Interface mutations in an antibody Fv designed against a cyclase

The target is a cyclase from the Bacteroidota/Chlorobiota group.

Target sequence: MPTVVMRHKVGDFDTWMTGHSDRVEIFSQFGTSFQTFQDTDDPNSIVLVAEVTDMAKMQEVLGDPEVMQKVAIEKHTVILPVVVSMPVAV

Starting Fv, with the heavy and light chains each numbered sequentially: VH: QVQLVQSGAEVKKPGASVKVSCKASGYTFTSYYFNWMRQAPGQGLEWMGWILKLIDLTTYADKFQGRVTFTLDTSISTAYMELSRLRSDDTAVYYCARKEPLRGFPIILYWGQGTLVTVSS VL: DVVMTQSPLSLPVTLGQPASISCRSSQSLLYFNGNTYLHWYLQKPGQSPQLLIYLASNRASGVPDRFSGSGSGTDFTLKISRVEAEDVGVYYCMQSLQSPQTFGQGTKLEIK

In silico complex, binder last:
């Protein structure tokens, strides 16, 4: 069950934070242990960390442009792209 | 097997309202998005909007904003579209449709059989 | 709104001959995940639309291999290598990248 890191910018951090419950509800379809980080130098630079339990479902959710547009972008000010990082084997 | 069964044809007068139902079977109802489209006689397809019950979000195409309402009754797995203040140019076949993950990407795949709504004076 | 423009709007074809339908979008349909959100539907007479091609070039399950989709960015093509009688109907391209989701005007394919 990989830890996955998702990184993106937002237009307005305070507005984006009002969407926290929506994000938890949507992301619970594929993951748990959802944590949010804010860059110490750029308050609009966001990192999300989750334990992903269903990678296929994550692709479905992130691959739906209508939900991305209406929820993430318009309602919560997300600025594309969303960069997804996977663990590196060492 | 996913199936979408819509309510029967309706004849309405201008100024009335119509409520079309779309009963879904073969999957978890509240986890999916219902899309609504319409097609006037001899015309192309037009998207009306969608509803996502998971976060109680509706989106209406601007053309229908203020006249259309999408609702869900999860106890009977049924989506509804209500269109008010009907005009003769609202005469169309109305479709519900659902997305399905194709190669893991949500694409509109399953359509109801359509409901003809005729608005005539 | 993304405007979808199909050509031709009417396509009479002799059985067994190839057919080609063009679709142009007013904006790029390429998403940040590398996929192009352009789909093709066939509406046979008296039926609901059925999916033929999704994400520009992938055939839906049960769609014969004589159907193929191509294109990227803003210019897309649906090809039928050999038209059969069951291919009669109206073909729509549709974009699902931006709200509102929009359809082309439709291309009516008829056997002449």
């Amino acid at each position: 069950m990989p830890t996955v890191v998702m990184r993106h910018k937002v237009g307005d951090f305070d507005t984006w934070m009002t969407g926290h419950s929506d994000r938890v509800e949507i992301f619970s379809q594929f993951g748990t242990s959802f944590q949010t980080f804010q860059d110490t130098d750029d308050p609009n630079s966001i990192v999300l960390v989750a334990e992903v339990t269903d990678m296929a479902k994550m692709q479905e959710v992130l691959g739906d442009p209508e939900v991305m547009q209406k929820v993430a972008i318009e309602k919560h000010t997300v600025i594309l792209p969303v960069v997804v990082s996977m663990p590196v084997a060492v | 097997q996913v199936q979408l069964v819509q309510s029967g044809a309706e004849v309405k007068k201008p100024g009335a309202s119509v409520k079309v139902s779309c009963k879904a079977s073969g999957y978890t109802f509240t986890s999916y998005y219902f899309n609504w489209m319409r097609q006037a006689p001899g015309q192309g397809l037009e998207w009306m909007g969608w509803i996502l019950k998971l976060i109680d979000l509706t989106t209406y195409a601007d053309k229908f904003q203020g006249r259309v309402t999408f609702t869900l009754d999860t106890s009977i797995s049924t989506a509804y579209m209500e269109l008010s203040r009907l005009r003769s140019d609202d005469t169309a076949v109305y479709y519900c449709a659902r997305k399905e993950p194709l190669r893991g990407f949500p694409i509109i795949l399953y359509w109801g059989q359509g409901t003809l709504v005729t608005v005539s004076s | 709104d993304v405007v979808m423009t199909q050509s031709p709007l009417s396509l009479p074809v002799t059985l067994g001959q190839p057919a080609s339908i063009s679709c142009r979008s007013s904006q790029s349909l390429l998403y940040f995940n590398g996929n192009t959100y352009l789909h093709w539907y066939l509406q046979k007479p008296g039926q609901s639309p059925q999916l033929l091609i999704y994400l520009a070039s992938n055939r839906a399950s049960g769609v014969p291999d004589r159907f193929s989709g191509s294109g990227s960015g803003t210019d897309f093509t649906l090809k039928i290598s050999r038209v059969e009688a069951e291919d009669v109907g109206v073909y729509y391209c549709m974009q699902s990248l931006q709200s509102p989701q929009t359809f082309g005007q439709g291309t009516k394919l008829e056997i002449k």

All structures and changes in binding described here are predictions, not measurements.

Variant 1. Light Y37I and light Q98Y are applied to the starting design, the first reference. Light Y37 hydrogen-bonds to the backbone of target G63 and rests against P65, while light Q98 only grazes target Q69. The variant ranks about level, and neither mutation is kept. Light I37 retains the P65 contact without the hydrogen bond, and light Y98 stays peripheral. The bond may be dispensable, or offset by gains such as a salt bridge from heavy K99 to target E66.

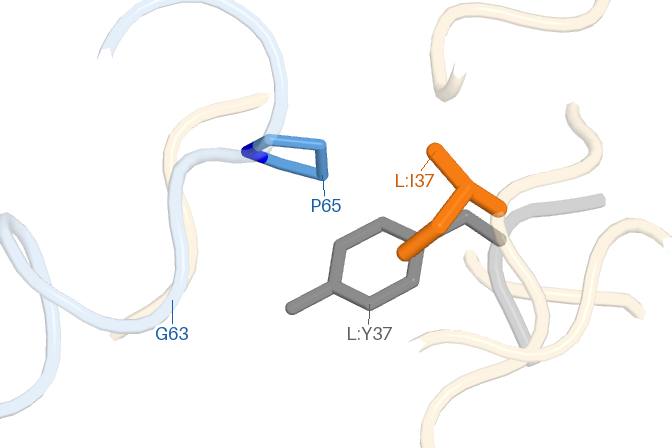
Light Y37I beside target G63 and P65, with the old side chain in gray, the new one in orange and target residues in blue. These views use one predicted model apiece and draw its polar contacts as dashes; a bond that most other predictions lack is treated as absent in the text.

Variant 2. Heavy K99E reverses the charge of a lysine that forms a salt bridge with target D64, and heavy P101H replaces a proline lying against target E60. The pair comes out far behind in the prediction. The Fv cannot be placed reliably, so its new contacts are unknown. Repulsion between heavy E99 and the acidic target D64 and E66 is a plausible cause, although the histidine may contribute.

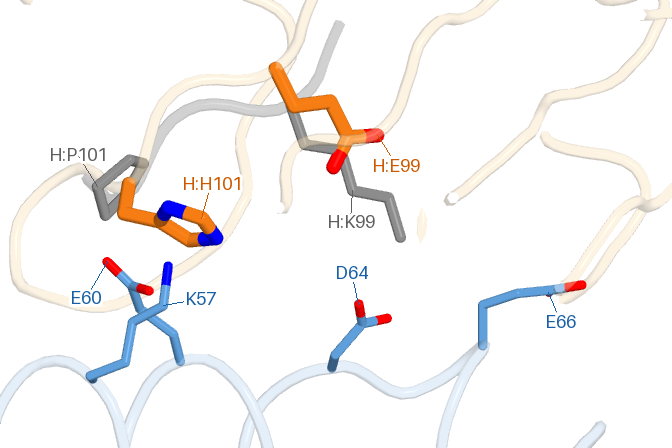
Heavy K99E and P101H with target K57, E60, D64 and E66.

Variant 3. Heavy P101L changes only the CDR-H3 proline that touches target E60. The modelled interaction gets stronger, and this variant becomes the reference. The leucine reaches target A56 and Q59. Elsewhere, heavy S31 gains a hydrogen bond to target E60, and heavy L52 and L54 meet target V67 and K57, respectively, while heavy F105 and light Y31 lose contacts. Leucine probably supplies a better nonpolar fit against the helix, and removing proline may also let the loop adjust.

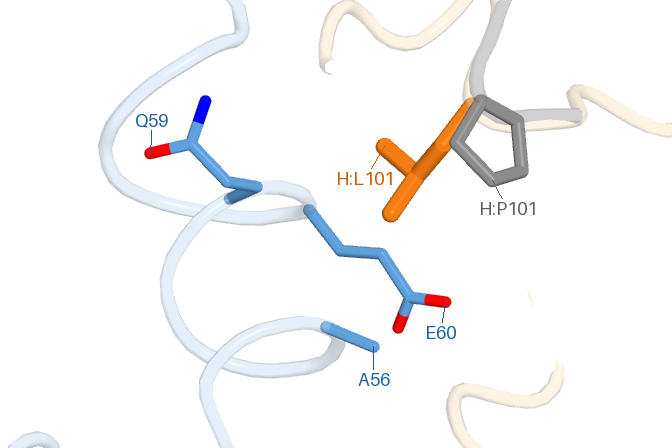
Heavy P101L with target A56, Q59 and E60, the earlier binder overlaid on the new pose.

Variant 4. Heavy K99G removes the side chain paired with target D64, and heavy G104L enlarges a residue whose backbone hydrogen-bonds to target Q59. The variant ranks far lower than the reference. It adopts a different pose, in which heavy L104 keeps the backbone bond and touches target Q59, L62 and V84, but heavy G99 has no stable partner. Losing the salt bridge would fit variant 2 as well, though neither variant isolates that effect.

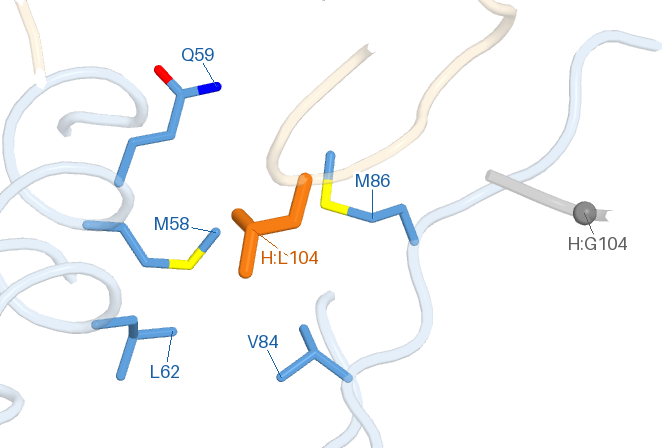
Heavy G104L with target M58, Q59, L62, V84 and M86, the earlier binder overlaid on the new pose.

Variant 5. Light F32Y adds a hydroxyl to the CDR-L1 ring that covers target loop residues L80, P81 and V82. Predicted binding is essentially unchanged, and phenylalanine stays. The tyrosine touches L80 and P81 but no longer V82. This nonpolar patch seems to accept either ring while offering the hydroxyl nothing.

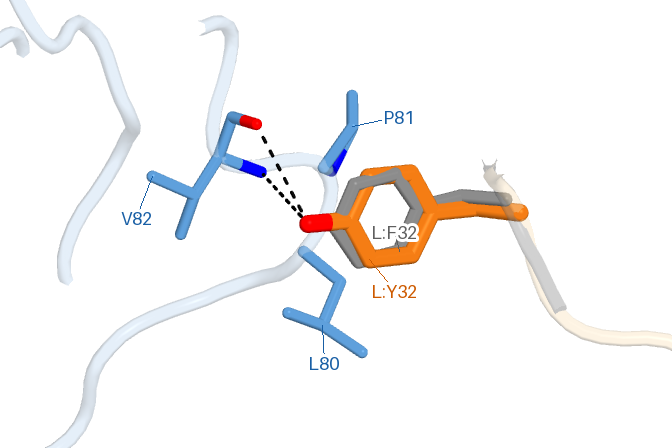
Light F32Y with target L80, P81 and V82.

Variant 6. Heavy F105K is combined with light Q101T. Heavy F105 only brushes target G63, whereas light Q101 lies against target E66 and hydrogen-bonds to it. The pair comes out ahead in the prediction, and both mutations enter the reference. Light T101 keeps the bond, and heavy K105 makes only glancing contact with target Q59 and G63. Heavy Y33 gains contact with target D64, and heavy W50 trades target E66 for K70, while hydrogen bonds from heavy G104 to target Q59 and light S99 to target E66 disappear. The compact threonine may fit better, or the lysine may suit the acidic surroundings, but the credit cannot be divided.

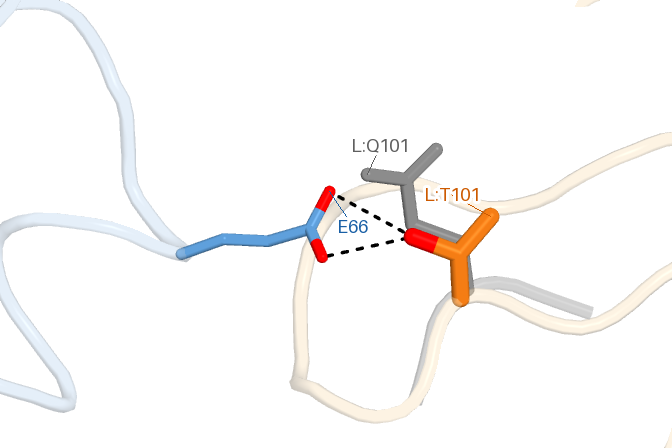
Light Q101T with target E66.

Variant 7. Light L97V shortens the CDR-L3 leucine that sits against target P65. This is expected to reduce affinity greatly, and the leucine is retained. No dependable binding arrangement emerges. Valine is shorter and branches nearer the backbone, so it may fail to reach the proline or may distort the loop.

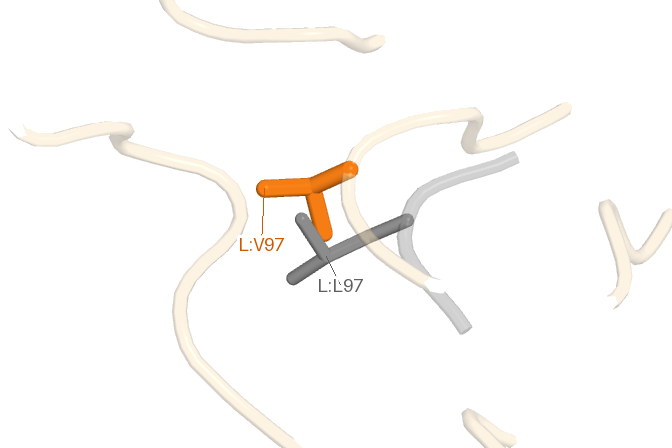
Light L97V, the earlier binder overlaid on the new pose.

Variant 8. Heavy L52F, at a CDR-H2 contact with target V67, accompanies light L97V, at the contact with target P65. The variant ranks far below the reference. Its position on the target is uncertain. Because light L97V alone behaves similarly, the result says little about the phenylalanine.

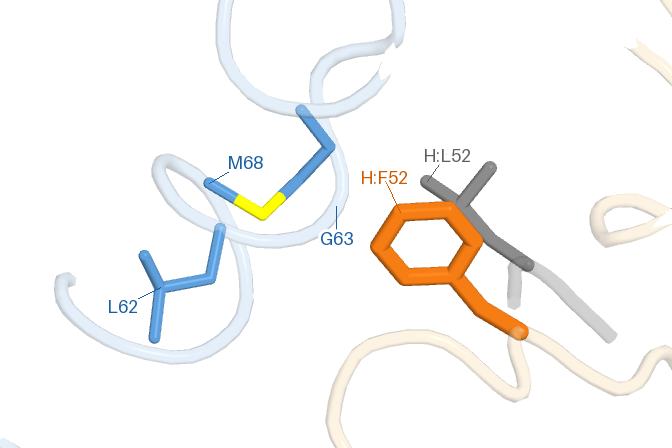
Heavy L52F with target L62, G63 and M68, the earlier binder overlaid on the new pose.

Variant 9. Light F32S removes the ring over target L80, P81 and V82, and light L97V trims the side chain next to target P65. The modelled interaction gets much weaker. Again the Fv finds no convincing placement. A small polar serine would probably cover the nonpolar loop poorly, but the valine is enough to account for the outcome.

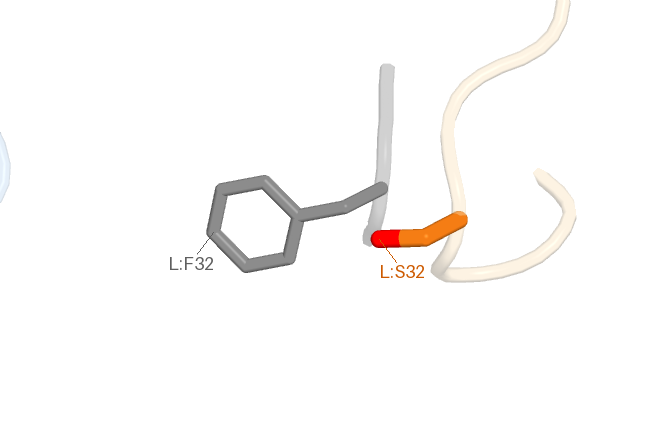
Light F32S, the earlier binder overlaid on the new pose.

Variant 10. Light S99D replaces a CDR-L3 serine whose backbone hydrogen-bonds to target Q69. The prediction puts it far behind the reference. The pose shifts, the aspartate makes no lasting contact, and heavy W50 loses target K70. Although the original bond uses the backbone, the side chain appears to matter, perhaps because a negative charge is unwelcome near target E66.

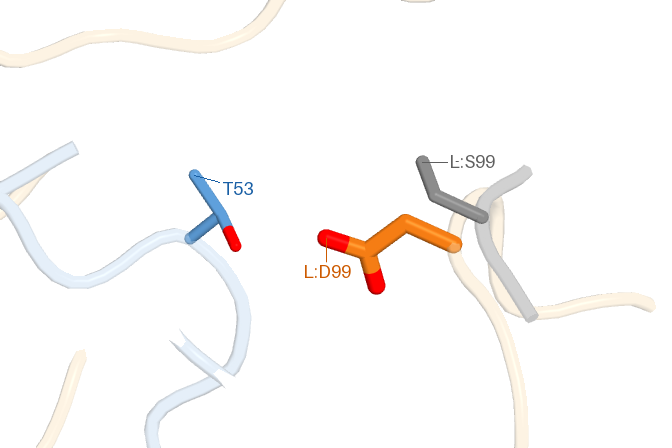
Light S99D with target T53, the earlier binder overlaid on the new pose.

Variant 11. Heavy L52F and heavy I55V alter CDR-H2 residues that touch target V67 and I26, respectively. The ranking hardly moves, and the reference stands. Both contacts survive: heavy F52 adds target E60 and V61, and heavy V55 adds target V61 and V71. Heavy L57 also meets target K70. This region seems to tolerate nonpolar exchanges, though the contacts do not explain why broader coverage brings no gain.

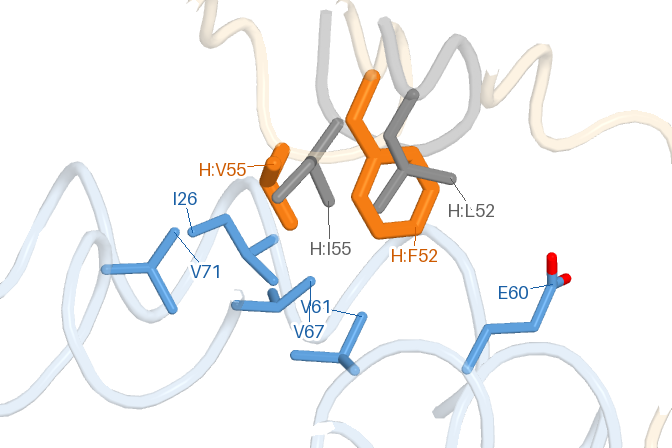
Heavy L52F and I55V with target I26, E60, V61, V67 and V71.

Variant 12. Heavy L101Y puts an aromatic ring in place of the leucine against target A56 and Q59. A large reduction in affinity is expected. In a shifted pose, the tyrosine contacts target E60 and D64 and hydrogen-bonds to D64. Heavy L54 gains target E25 and I26, and heavy I55 gains target D22, but the hydrogen bonds from heavy S31 to target E60 and heavy Y33 to target D64 are lost. The bulky ring probably makes its own bond at the expense of a better existing network.

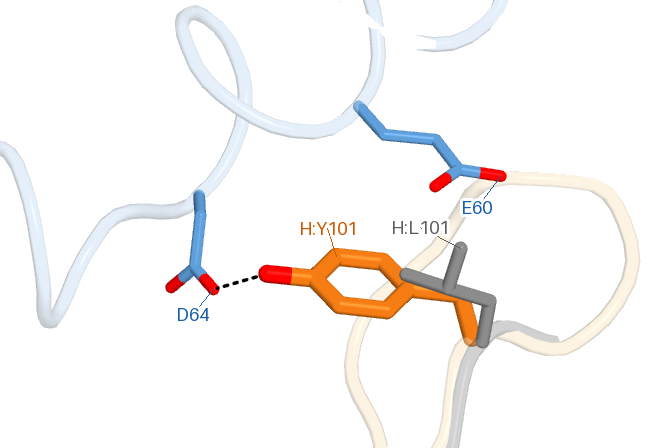
Heavy L101Y with target E60 and D64, the earlier binder overlaid on the new pose.

Variant 13. Light T36N changes a CDR-L1 residue with no persistent target contact, and light L97V changes the leucine beside target P65. Together they rank far lower. The model yields no trustworthy complex, as with the other variants carrying light L97V, so the effect of the asparagine remains unknown.

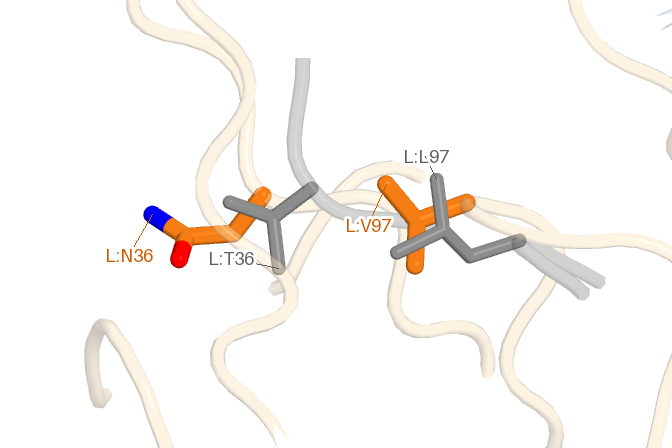
Light T36N and L97V, the earlier binder overlaid on the new pose.

Variant 14. Light T101R places a long, positively charged side chain where threonine hydrogen-bonds to target E66. It comes out behind in the prediction. The arginine forms salt bridges with target D64 and E66, and heavy W50 moves from target K70 back to E66. Heavy K99 already pairs with both acids, so a second cation may crowd the site or cost more to desolvate than it returns.

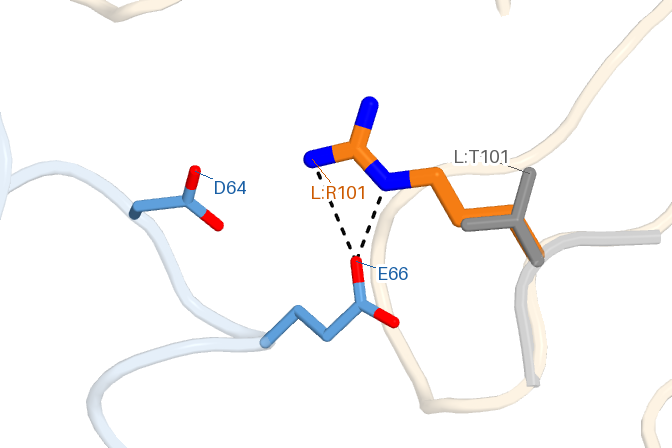
Light T101R with target D64 and E66.

Variant 15. Heavy L57I changes the branching of a CDR-H2 residue that skims target K70 and V71. The modelled interaction is about as strong as before, and the mutation is not adopted. Isoleucine settles against V71, but this marginal position apparently contributes little with either side chain.

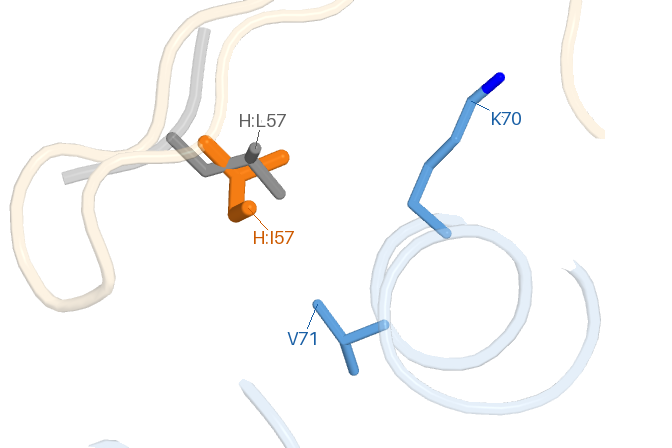
Heavy L57I with target K70 and V71.

Variant 16. Heavy L54Y replaces a leucine against target Q29 and K57, and light F32M replaces the ring on target L80, P81 and V82. The variant ranks far lower and is not kept. Both new residues preserve those contacts, and heavy Y54 adds hydrogen bonds to target E60 and the K57 backbone. The contacts do not explain the loss, and neither mutation can be singled out.

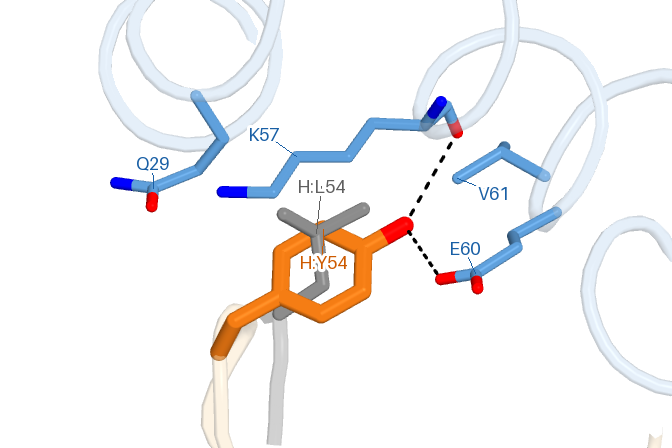
Heavy L54Y with target Q29, K57, E60 and V61.

The best design overall is variant 6, which carries heavy P101L, heavy F105K and light Q101T. It ranks far higher than the starting Fv, and its interface is predicted with confidence.

Final sequence: VH: QVQLVQSGAEVKKPGASVKVSCKASGYTFTSYYFNWMRQAPGQGLEWMGWILKLIDLTTYADKFQGRVTFTLDTSISTAYMELSRLRSDDTAVYYCARKELLRGKPIILYWGQGTLVTVSS VL: DVVMTQSPLSLPVTLGQPASISCRSSQSLLYFNGNTYLHWYLQKPGQSPQLLIYLASNRASGVPDRFSGSGSGTDFTLKISRVEAEDVGVYYCMQSLQSPTTFGQGTKLEIK

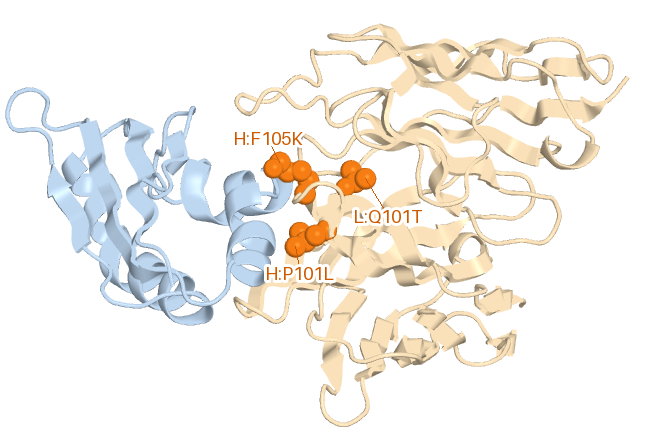
The final complex, with the target in pale blue, the binder in pale orange and the side chains that differ from the start as orange spheres.

The predictions favor a binder that meets the target's acidic E60, D64 and E66 with well-placed polar partners. Heavy K99 bridges D64 and E66, while the hydroxyl-bearing heavy S31, heavy Y33 and light T101 hydrogen-bond to E60, D64 and E66, respectively. The advantage of light T101 over glutamine is seen only together with heavy K105. Nearby, serine at light 99 maintains a backbone bond to target Q69.

Around these, the predictions favor nonpolar side chains of suitable shape: leucine at light 97 against target P65, leucine at heavy 101 against target A56 and Q59, and, less certainly, an aromatic ring at light 32 over the target loop from L80 to V82. Heavy 52, 55 and 57 accept the nonpolar alternatives tried, without benefit.

The changes to avoid are valine at light 97, aspartate at light 99, tyrosine at heavy 101, arginine at light 101 and the combination of heavy L54Y with light F32M. Paired mutations also argue against replacing heavy K99. At this site, an added hydrogen bond or salt bridge does not by itself improve predicted affinity, and preserving the pose and its existing network appears to matter more.